Substitutions in a minibinder against a Streptomyces OmpR/PhoB-type domain-containing protein

The target was an OmpR/PhoB-type domain-containing protein from Streptomyces. Its site spanned helices and adjoining loops, with hydrophobic patches bordered by charged side chains.

Target sequence: MQISLLGPFEITTDDGRTFAPNAPKLCRLLTVLALQPREAVATGTLIRELWGEDAPAGATRTLQTHIYHARRMLTDMQVTAAERQLLATQAPGYRIDVEDDEVDVCRFERLVQRAQGDLAEGDPQRAAGDLKQALSLWRGPVLSNFPTGDVLIGQAARLEELKIHALELRAETELRLGRHREFLPELRSLVNSHPLHEWFHGQLITALHRSGRRAEALQAYQNLYRILKRELGLAPSAELQRLQAQILSAAGPEQLLPLRLRIDHRPWALSTAVPATAIAG

Starting binder, 88 residues in four helices: DRLERELKRVKREIAEVRKELREKSPDNINRYWLLIYYAFRSGSPQSRALFEALVKSSNEAGLLHKLYSLILQYRSIKRKIERRRRRR

Predicted starting complex, target first:
């Protein structure tokens, strides 16, 4: 089976059927549990996600009812071919007994972490495959088919930030492999989707220049300048201005200094600065 | 012109906040711009809630809230100026 959280919430059964519960509270419950496979999630955390500050007087009993409905739904939909006890009670809470490979978020995080390690060890070829696979798991904005509570909004924020980092790693990896010409269409798509991300524009400008397309590299800088001026009233960063100056002085492709990227960047959600209701620090 | 003066003021404040963010959190500046951009382009309540959650968890929450508010003001003022110019 698969639990898909990198987009609209979905469950894929062992026999290939895909569905989402019509009950938003069931989606929220299952999502909180699936983000920590085989680890108990406290009753208080689940109550806070489902009701926030407005928990009913019998919230613990109501949560038990939601757990019952979730178990019944998983059984009625025949999610697994073999009998599996997926939802376990483990005081003071509940856990979902699924493997990491059964949760797309867990697969995504593992692939990104593996690619980070490969880049740090000087193996961009291995990193390229893992990053392409990791990004292919995304189907849209995280958990876009139901309203999220305080716990899940923090997790969604963490995952969206990690996606941006994975896109940065992919661009870095492809350029380290010397795939400047081949990667240009994806770089153009990245700047179109993230028009204020100066580093993506810098990579496009660099790739164009290294591909012998100096005039287009200068045009790409002018496009960045117009976007930043229009949207924010700002000029490009000093690093991007330096890049333009190097290209104007007819610097050879090998004379461009690489733009910096931290490959070991940690998402905000992994720090103690994350709100207590989302992730305990 | 009043709109033009306000636009200049807002642009200066955006530049000042960008400078301060770059000094305090140089490694995150591009990601702050991305998160703000998502909040503005998505338009969904969930994307705005996502942005607010990230800002509140940040060490620079106060500056990020100020930046978000300034960009809202900038875009609003600029759209008013553009509408006025089209009417001639």
């Amino acid at each position: 089976m698969q639990i898909s959280l990198l987009g609209p919430f979905e469950i894929t059964t062992d026999d290939g059927r895909t569905f989402a519960p019509n009950a938003p509270k069931l989606c929220r419950l299952l999502t909180v549990l699936a983000l920590q496979p085989r680890e108990a999630v406290a009753t208080g955390t689940l109550i806070r996600e489902l009701w926030g500050e407005d928990a009913p007087a019998g919230a613990t009993r109501t949560l038990q009812t939601h757990i019952y409905h979730a178990r019944r739904m998983l059984t009625d939909m025949q999610v697994t071919a073999a009998e599996r006890q997926l939802l376990a009670t483990q005081a003071p809470g509940y856990r979902i007994d699924v493997e990491d490979d059964e949760v797309d978020v867990c697969r995504f995080e593992r692939l990104v972490q593996r690619a980070q390690g490969d880049l740090a060890e000087g193996d961009p070829q291995r990193a390229a495959g893992d990053l392409k696979q990791a990004l292919s798991l995304w189907r849209g904005p995280v958990l876009s088919n139901f309203p999220t509570g305080d716990v899940l909004i923090g997790q969604a924020a963490r995952l969206e930030e990690l996606k941006i980092h994975a896109l940065e790693l992919r661009a870095e990896t492809e350029l380290r492999l010397g795939r400047h010409r081949e990667f240009l269409p994806e770089l153009r798509s990245l700047v179109n989707s993230h028009p204020l991300h100066e580093w993506f524009h810098g990579q496009l400008i660099t790739a164009l220049h290294r591909s012998g397309r100096r005039a287009e590299a200068l045009q790409a800088y002018q496009n960045l300048y117009r976007i930043l001026k229009r949207e924010l009233g700002l000029a490009p960063s000093a690093e991007l201005q330096r890049l333009q100056a190097q290209i104007l002085s007819a610097a050879g492709p090998e004379q461009l200094l690489p733009l910096r990227l931290r490959i070991d960047h940690r998402p905000w959600a992994l720090s103690t600065a994350v709100p207590a209701t989302a992730i305990a620090g | 012109d009043r709109l033009e003066r306000e636009l200049k003021r807002v642009k200066r404040e955006i530049a000042e906040v960008r400078k301060e963010l770059r000094e305090k959190s140089p490694d995150n500046i591009n990601r702050y711009w991305l998160l703000i951009y998502y909040a503005f382009r998505s338009g969904s309540p969930q994307s705005r809630a996502l942005f607010e959650a990230l800002v509140k968890s940040s060490n620079e929450a106060g500056l990020l809230h100020k930046l978000y508010s300034l960009i809202l003001q900038y875009r609003s003022i600029k759209r008013k100026i553009e509408r006025r110019r089209r009417r001639r």

All structures and binding effects described here were computed, and however plausible, they remain unmeasured predictions.

Binder helix 2 lay across target Ile164 and the loop around Leu196, helix 3 covered target Ile153 to Ala157, and helices 1 and 4 met the target stretch around Leu232. Each design was made from the best one so far, called the parent sequence, and compared with it.

Following L50I, predicted binding to the target was reduced. In helix 3, Leu50 had rested against target Ile153, Ala156 and Ala157, whereas isoleucine reached only Ala157. Branching nearer the backbone may have suited this helical surface less well. Leucine was retained.

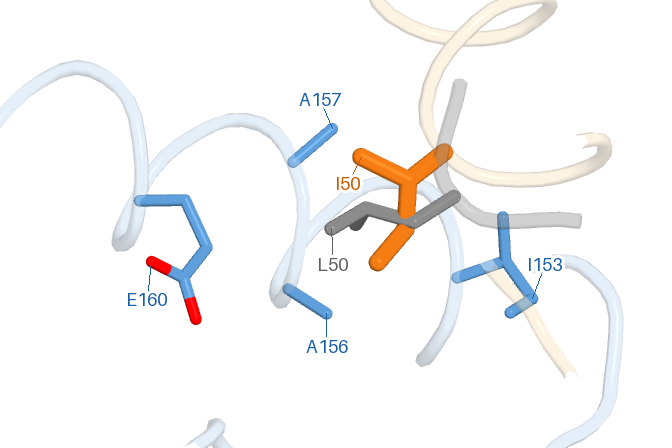
L50I is shown with the old side chain gray, the new one orange, and target Ile153, Ala156, Ala157 and Glu160 blue. In every panel, a dashed line is a polar contact in that particular model; some don't hold up in repeat predictions, and the text doesn't count them.

With Y37W, the binder was expected to bind about equally well. Either ring at this helix 2 position lay against target Pro195 and Leu196, and tryptophan also reached Glu231, with no evident benefit. The parent sequence stood.

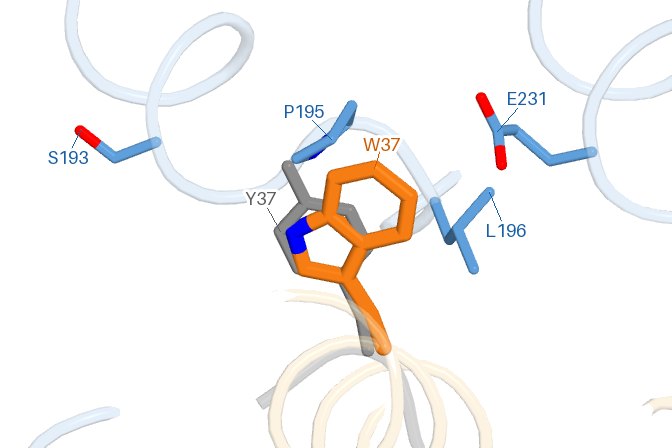
Y37W is shown beside target Ser193, Pro195, Leu196 and Glu231.

The R75H design was set against the parent sequence, and its modelled binding was superior. Arg75 in helix 4 had formed a salt bridge with target Glu231. Histidine instead packed against that residue and hydrogen-bonded to its backbone, a compact arrangement perhaps worth more than a flexible ion pair. R75H was carried forward.

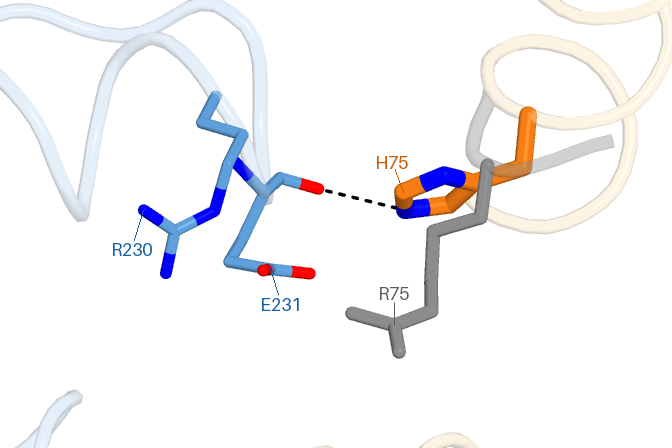
R75H is shown beside target Arg230 and Glu231.

Between the parent sequence and a design with N30D and L50I, the better predicted binder was the parent. Asn30 in helix 2 had touched target His197. Aspartate added hydrogen bonds to the backbone of target Glu198 and Trp199, but brought its negative charge near that of Glu198. Ile50 this time touched target Ile153, Ala156 and Ala157, and the binder shifted on the site. Either substitution could have been responsible, and neither was kept.

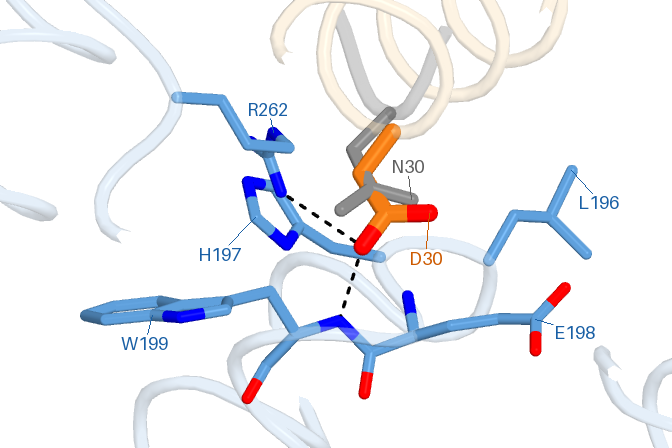
N30D is shown with target His197, Glu198 and Trp199.

After Y74F, computed binding was essentially unaltered. The helix 4 ring still lay on target Glu231, Leu232 and Gly233, while the hydrogen bonds to the backbone of Lys229 and Arg230 disappeared with the hydroxyl. Those bonds apparently contributed little overall. Tyr74 stayed.

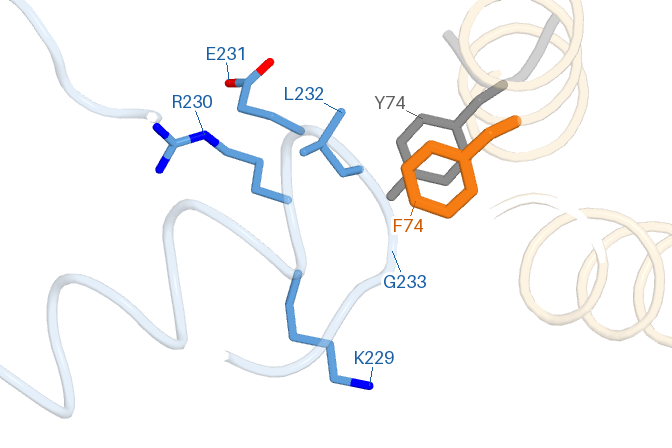
Y74F is shown against target Lys229 through Gly233.

When N30D and Y32F were made together, the binder was predicted to bind worse. Asp30 again bonded to the target backbone while sitting near the charge of Glu198. In helix 2, Phe32 met target Trp268, where the parent's tyrosine had no consistent contact, and binder Trp33 lost target Leu196. Repulsion would fit both Asp30 designs, although N30D was never tested alone. Both substitutions were dropped.

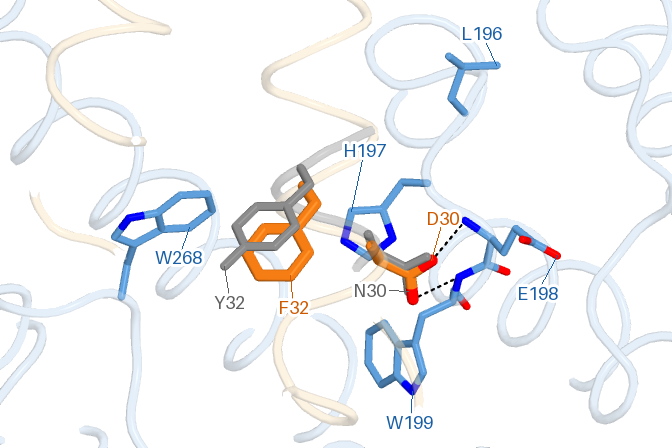
N30D and Y32F are shown with target His197, Glu198, Trp199 and Trp268.

Compared with the parent sequence, the R41Y design showed inferior predicted binding. Arg41 in helix 2 had made a salt bridge with target Glu231. Tyrosine packed against target Leu196 and Glu231 and bonded to the latter's backbone, but the binder moved and its Trp33 lost contact with Leu196. The ring may not have repaid the lost charge pairing, and arginine remained.

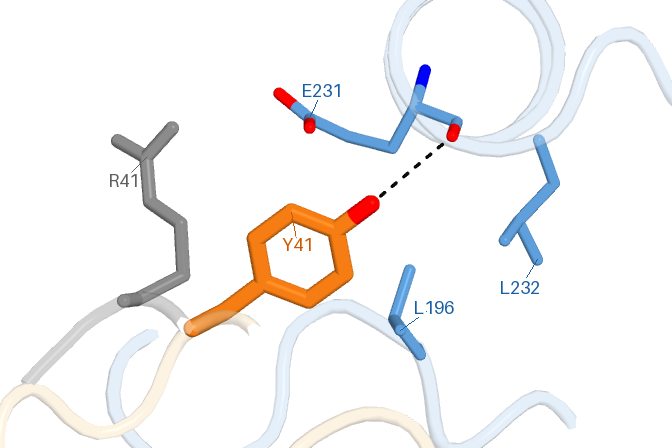
R41Y is shown beside target Leu196, Glu231 and Leu232.

Of the parent sequence and a design with A53I and L54Q, the parent was by far the better predicted binder, and it was retained. In helix 3, Ala53 had touched target Ile153, and Leu54 had touched target Ala157 and Trp268. The new design could not be placed reliably, so its contacts were unknown. Crowding at position 53 or a polar amide on a hydrophobic surface were possible causes.

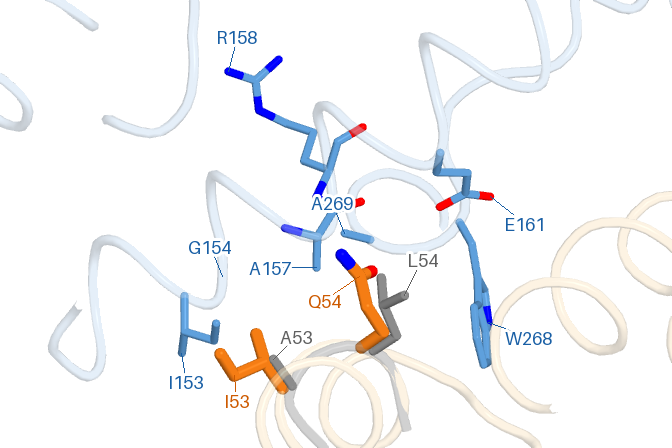
A53I and L54Q are overlaid on the parent's pose near target Ile153, Ala157 and Trp268.

Following N28R and W33M, predicted binding was greatly enhanced. Asn28, in the loop before helix 2, had lacked a steady partner, whereas arginine formed a salt bridge with target Glu161. Trp33 had contacted target Leu196 and Leu232, and the slimmer methionine kept only Leu232. The gain could have come from the new ion pair, an easier fit of the flexible methionine, or both. The pair entered the parent sequence.

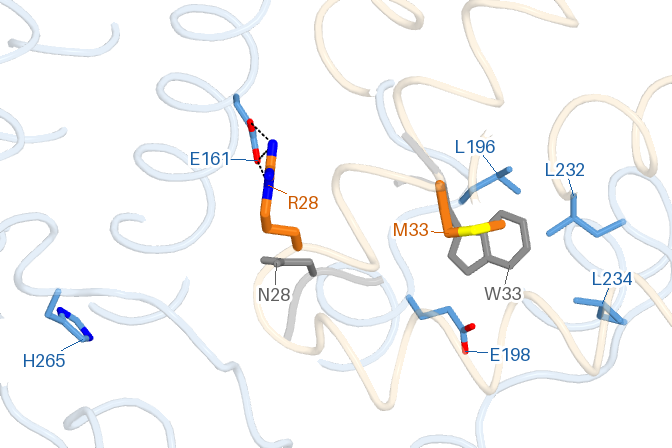
N28R and W33M are shown with target Glu161, Leu196 and Leu232.

With N30T and Y37I, the binder was expected to bind far worse. Thr30 still touched target His197 but lacked the hydrogen bond that Asn30 made to the Glu198 backbone in this parent. Ile37 kept target Leu196 and exchanged Pro195 and Glu231 for Leu232. The binder shifted, and its Arg22 lost a salt bridge to target Glu198. Two beta-branched residues may have disturbed the seating of helix 2, and neither was adopted.

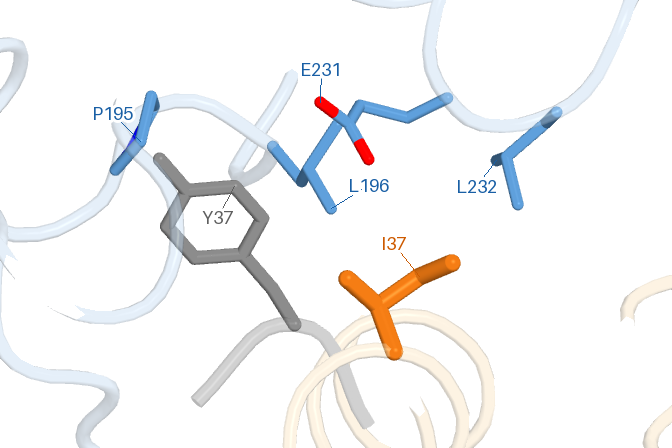
Y37I is shown beside target Pro195, Leu196, Glu231 and Leu232.

Y37W was set against the updated parent sequence, and modelled binding was nearly indistinguishable. Tryptophan kept tyrosine's contacts with target Pro195, Leu196 and Glu231 and added a hydrogen bond to Glu231. Binder Arg41 stopped packing against that glutamate, possibly offsetting the bond. Tyrosine was kept.

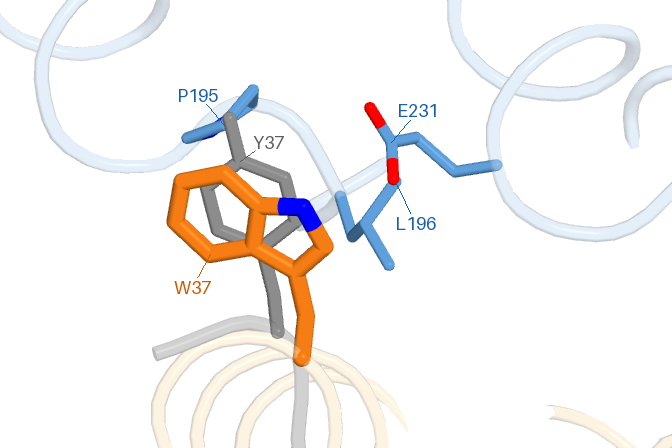
Y37W is shown with target Pro195, Leu196 and Glu231.

Between the parent sequence and a design with I14A and M33V, predicted binding favored the parent. Ile14 in helix 1 had packed against target Leu234, which alanine only grazed. Val33 touched target Leu196 in place of methionine's partner, Leu232. Shorter side chains probably covered these leucines less well, though their separate effects were unresolved. Both were discarded.

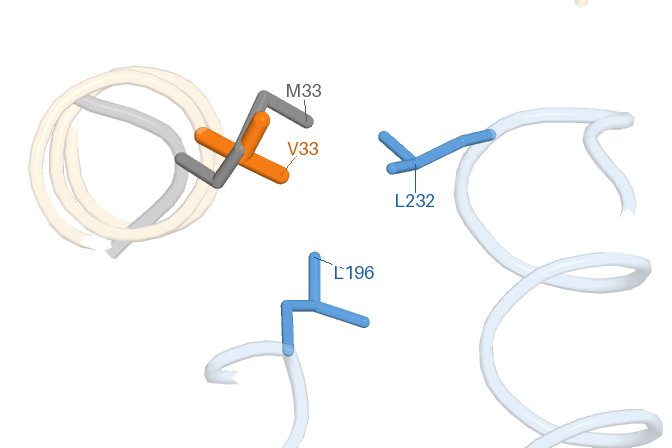
M33V is shown beside target Leu196 and Leu232.

After F40R, computed binding was about the same. Phe40 in helix 2 had scarcely reached target Glu231, and arginine formed a salt bridge with it. Neighboring binder Arg41 lost its packing there, so the arginines may have competed for one partner. Phe40 remained.

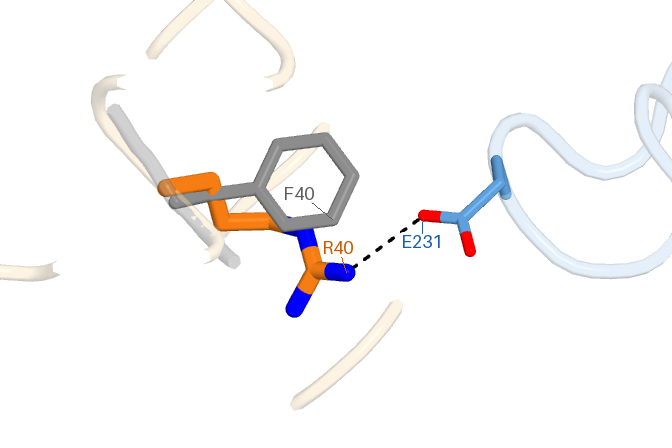
F40R is shown beside target Glu231.

When R31F was made, the binder was predicted to bind better. Arg31 in helix 2 had formed salt bridges with target Glu161 and Glu168, hydrogen-bonded to His165 and touched Ile164. Phenylalanine simply lay against target Glu160 and Glu161, while binder Met33 gained target Leu196. The contacts did not readily explain the improvement, though a ring may have been cheaper to bury, with binder Arg28 already pairing with Glu161. R31F was carried forward.

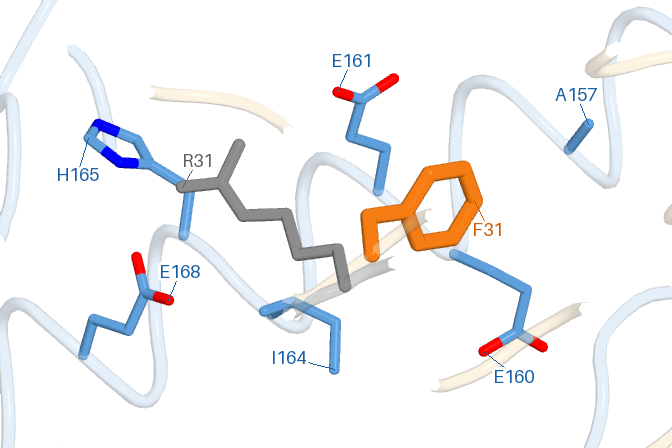
R31F is shown with target Glu160, Glu161, Ile164, His165 and Glu168.

Y37W was compared with the parent sequence now carrying Phe31, and its predicted binding was much the same. Both rings contacted target Pro195, Leu196 and Glu231, while binder Tyr38 lost a hydrogen bond to the backbone of target Ser193. The larger ring found no new partner and was not adopted.

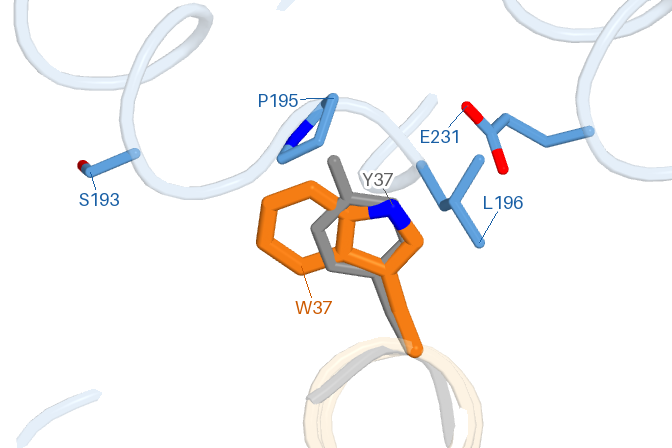
Y37W is shown near target Ser193, Pro195, Leu196 and Glu231.

The best design overall carried N28R, R31F, W33M and R75H. Its interface was modelled with confidence, and its predicted binding was far better than that of the starting binder.

Final sequence: DRLERELKRVKREIAEVRKELREKSPDRINFYMLLIYYAFRSGSPQSRALFEALVKSSNEAGLLHKLYSLILQYHSIKRKIERRRRRR

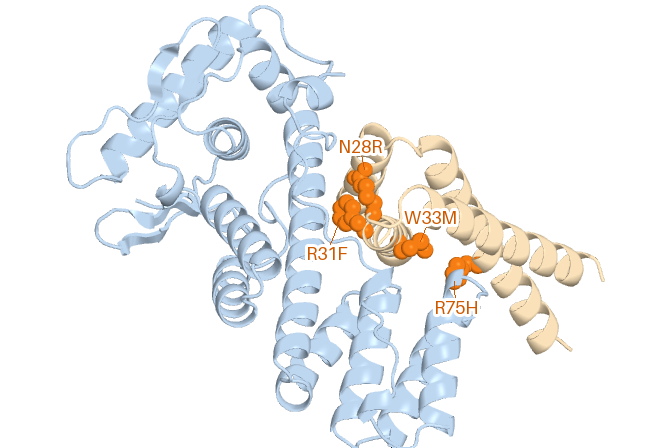
The final complex is shown with the target pale blue, the binder pale orange and the substituted side chains as orange spheres.

The predictions favored hydrophobic coverage of three target patches: binder Ala49, Leu50 and Ala53 around Ile153; binder Met33, Leu34 and Tyr37 along His194 to Leu196; and binder Ile14, Ile71 and Tyr74 around Leu232. Position 37 accepted tyrosine or tryptophan, and position 74 tyrosine or phenylalanine. Near target Glu161, they favored phenylalanine at 31 and arginine at 28, the latter introduced together with Met33. At target Glu231, they favored arginine at 41 and histidine at 75.

The predictions disfavored isoleucine at 50 and tyrosine at 41. On the less certain evidence of paired substitutions, they also disfavored an acid at 30 beside target Glu198, beta-branched residues at 30 and 37, shorter side chains at 14 and 33, and bulk at 53 combined with polarity at 54. An added salt bridge or hydrogen bond was not in itself a reliable sign of better predicted binding.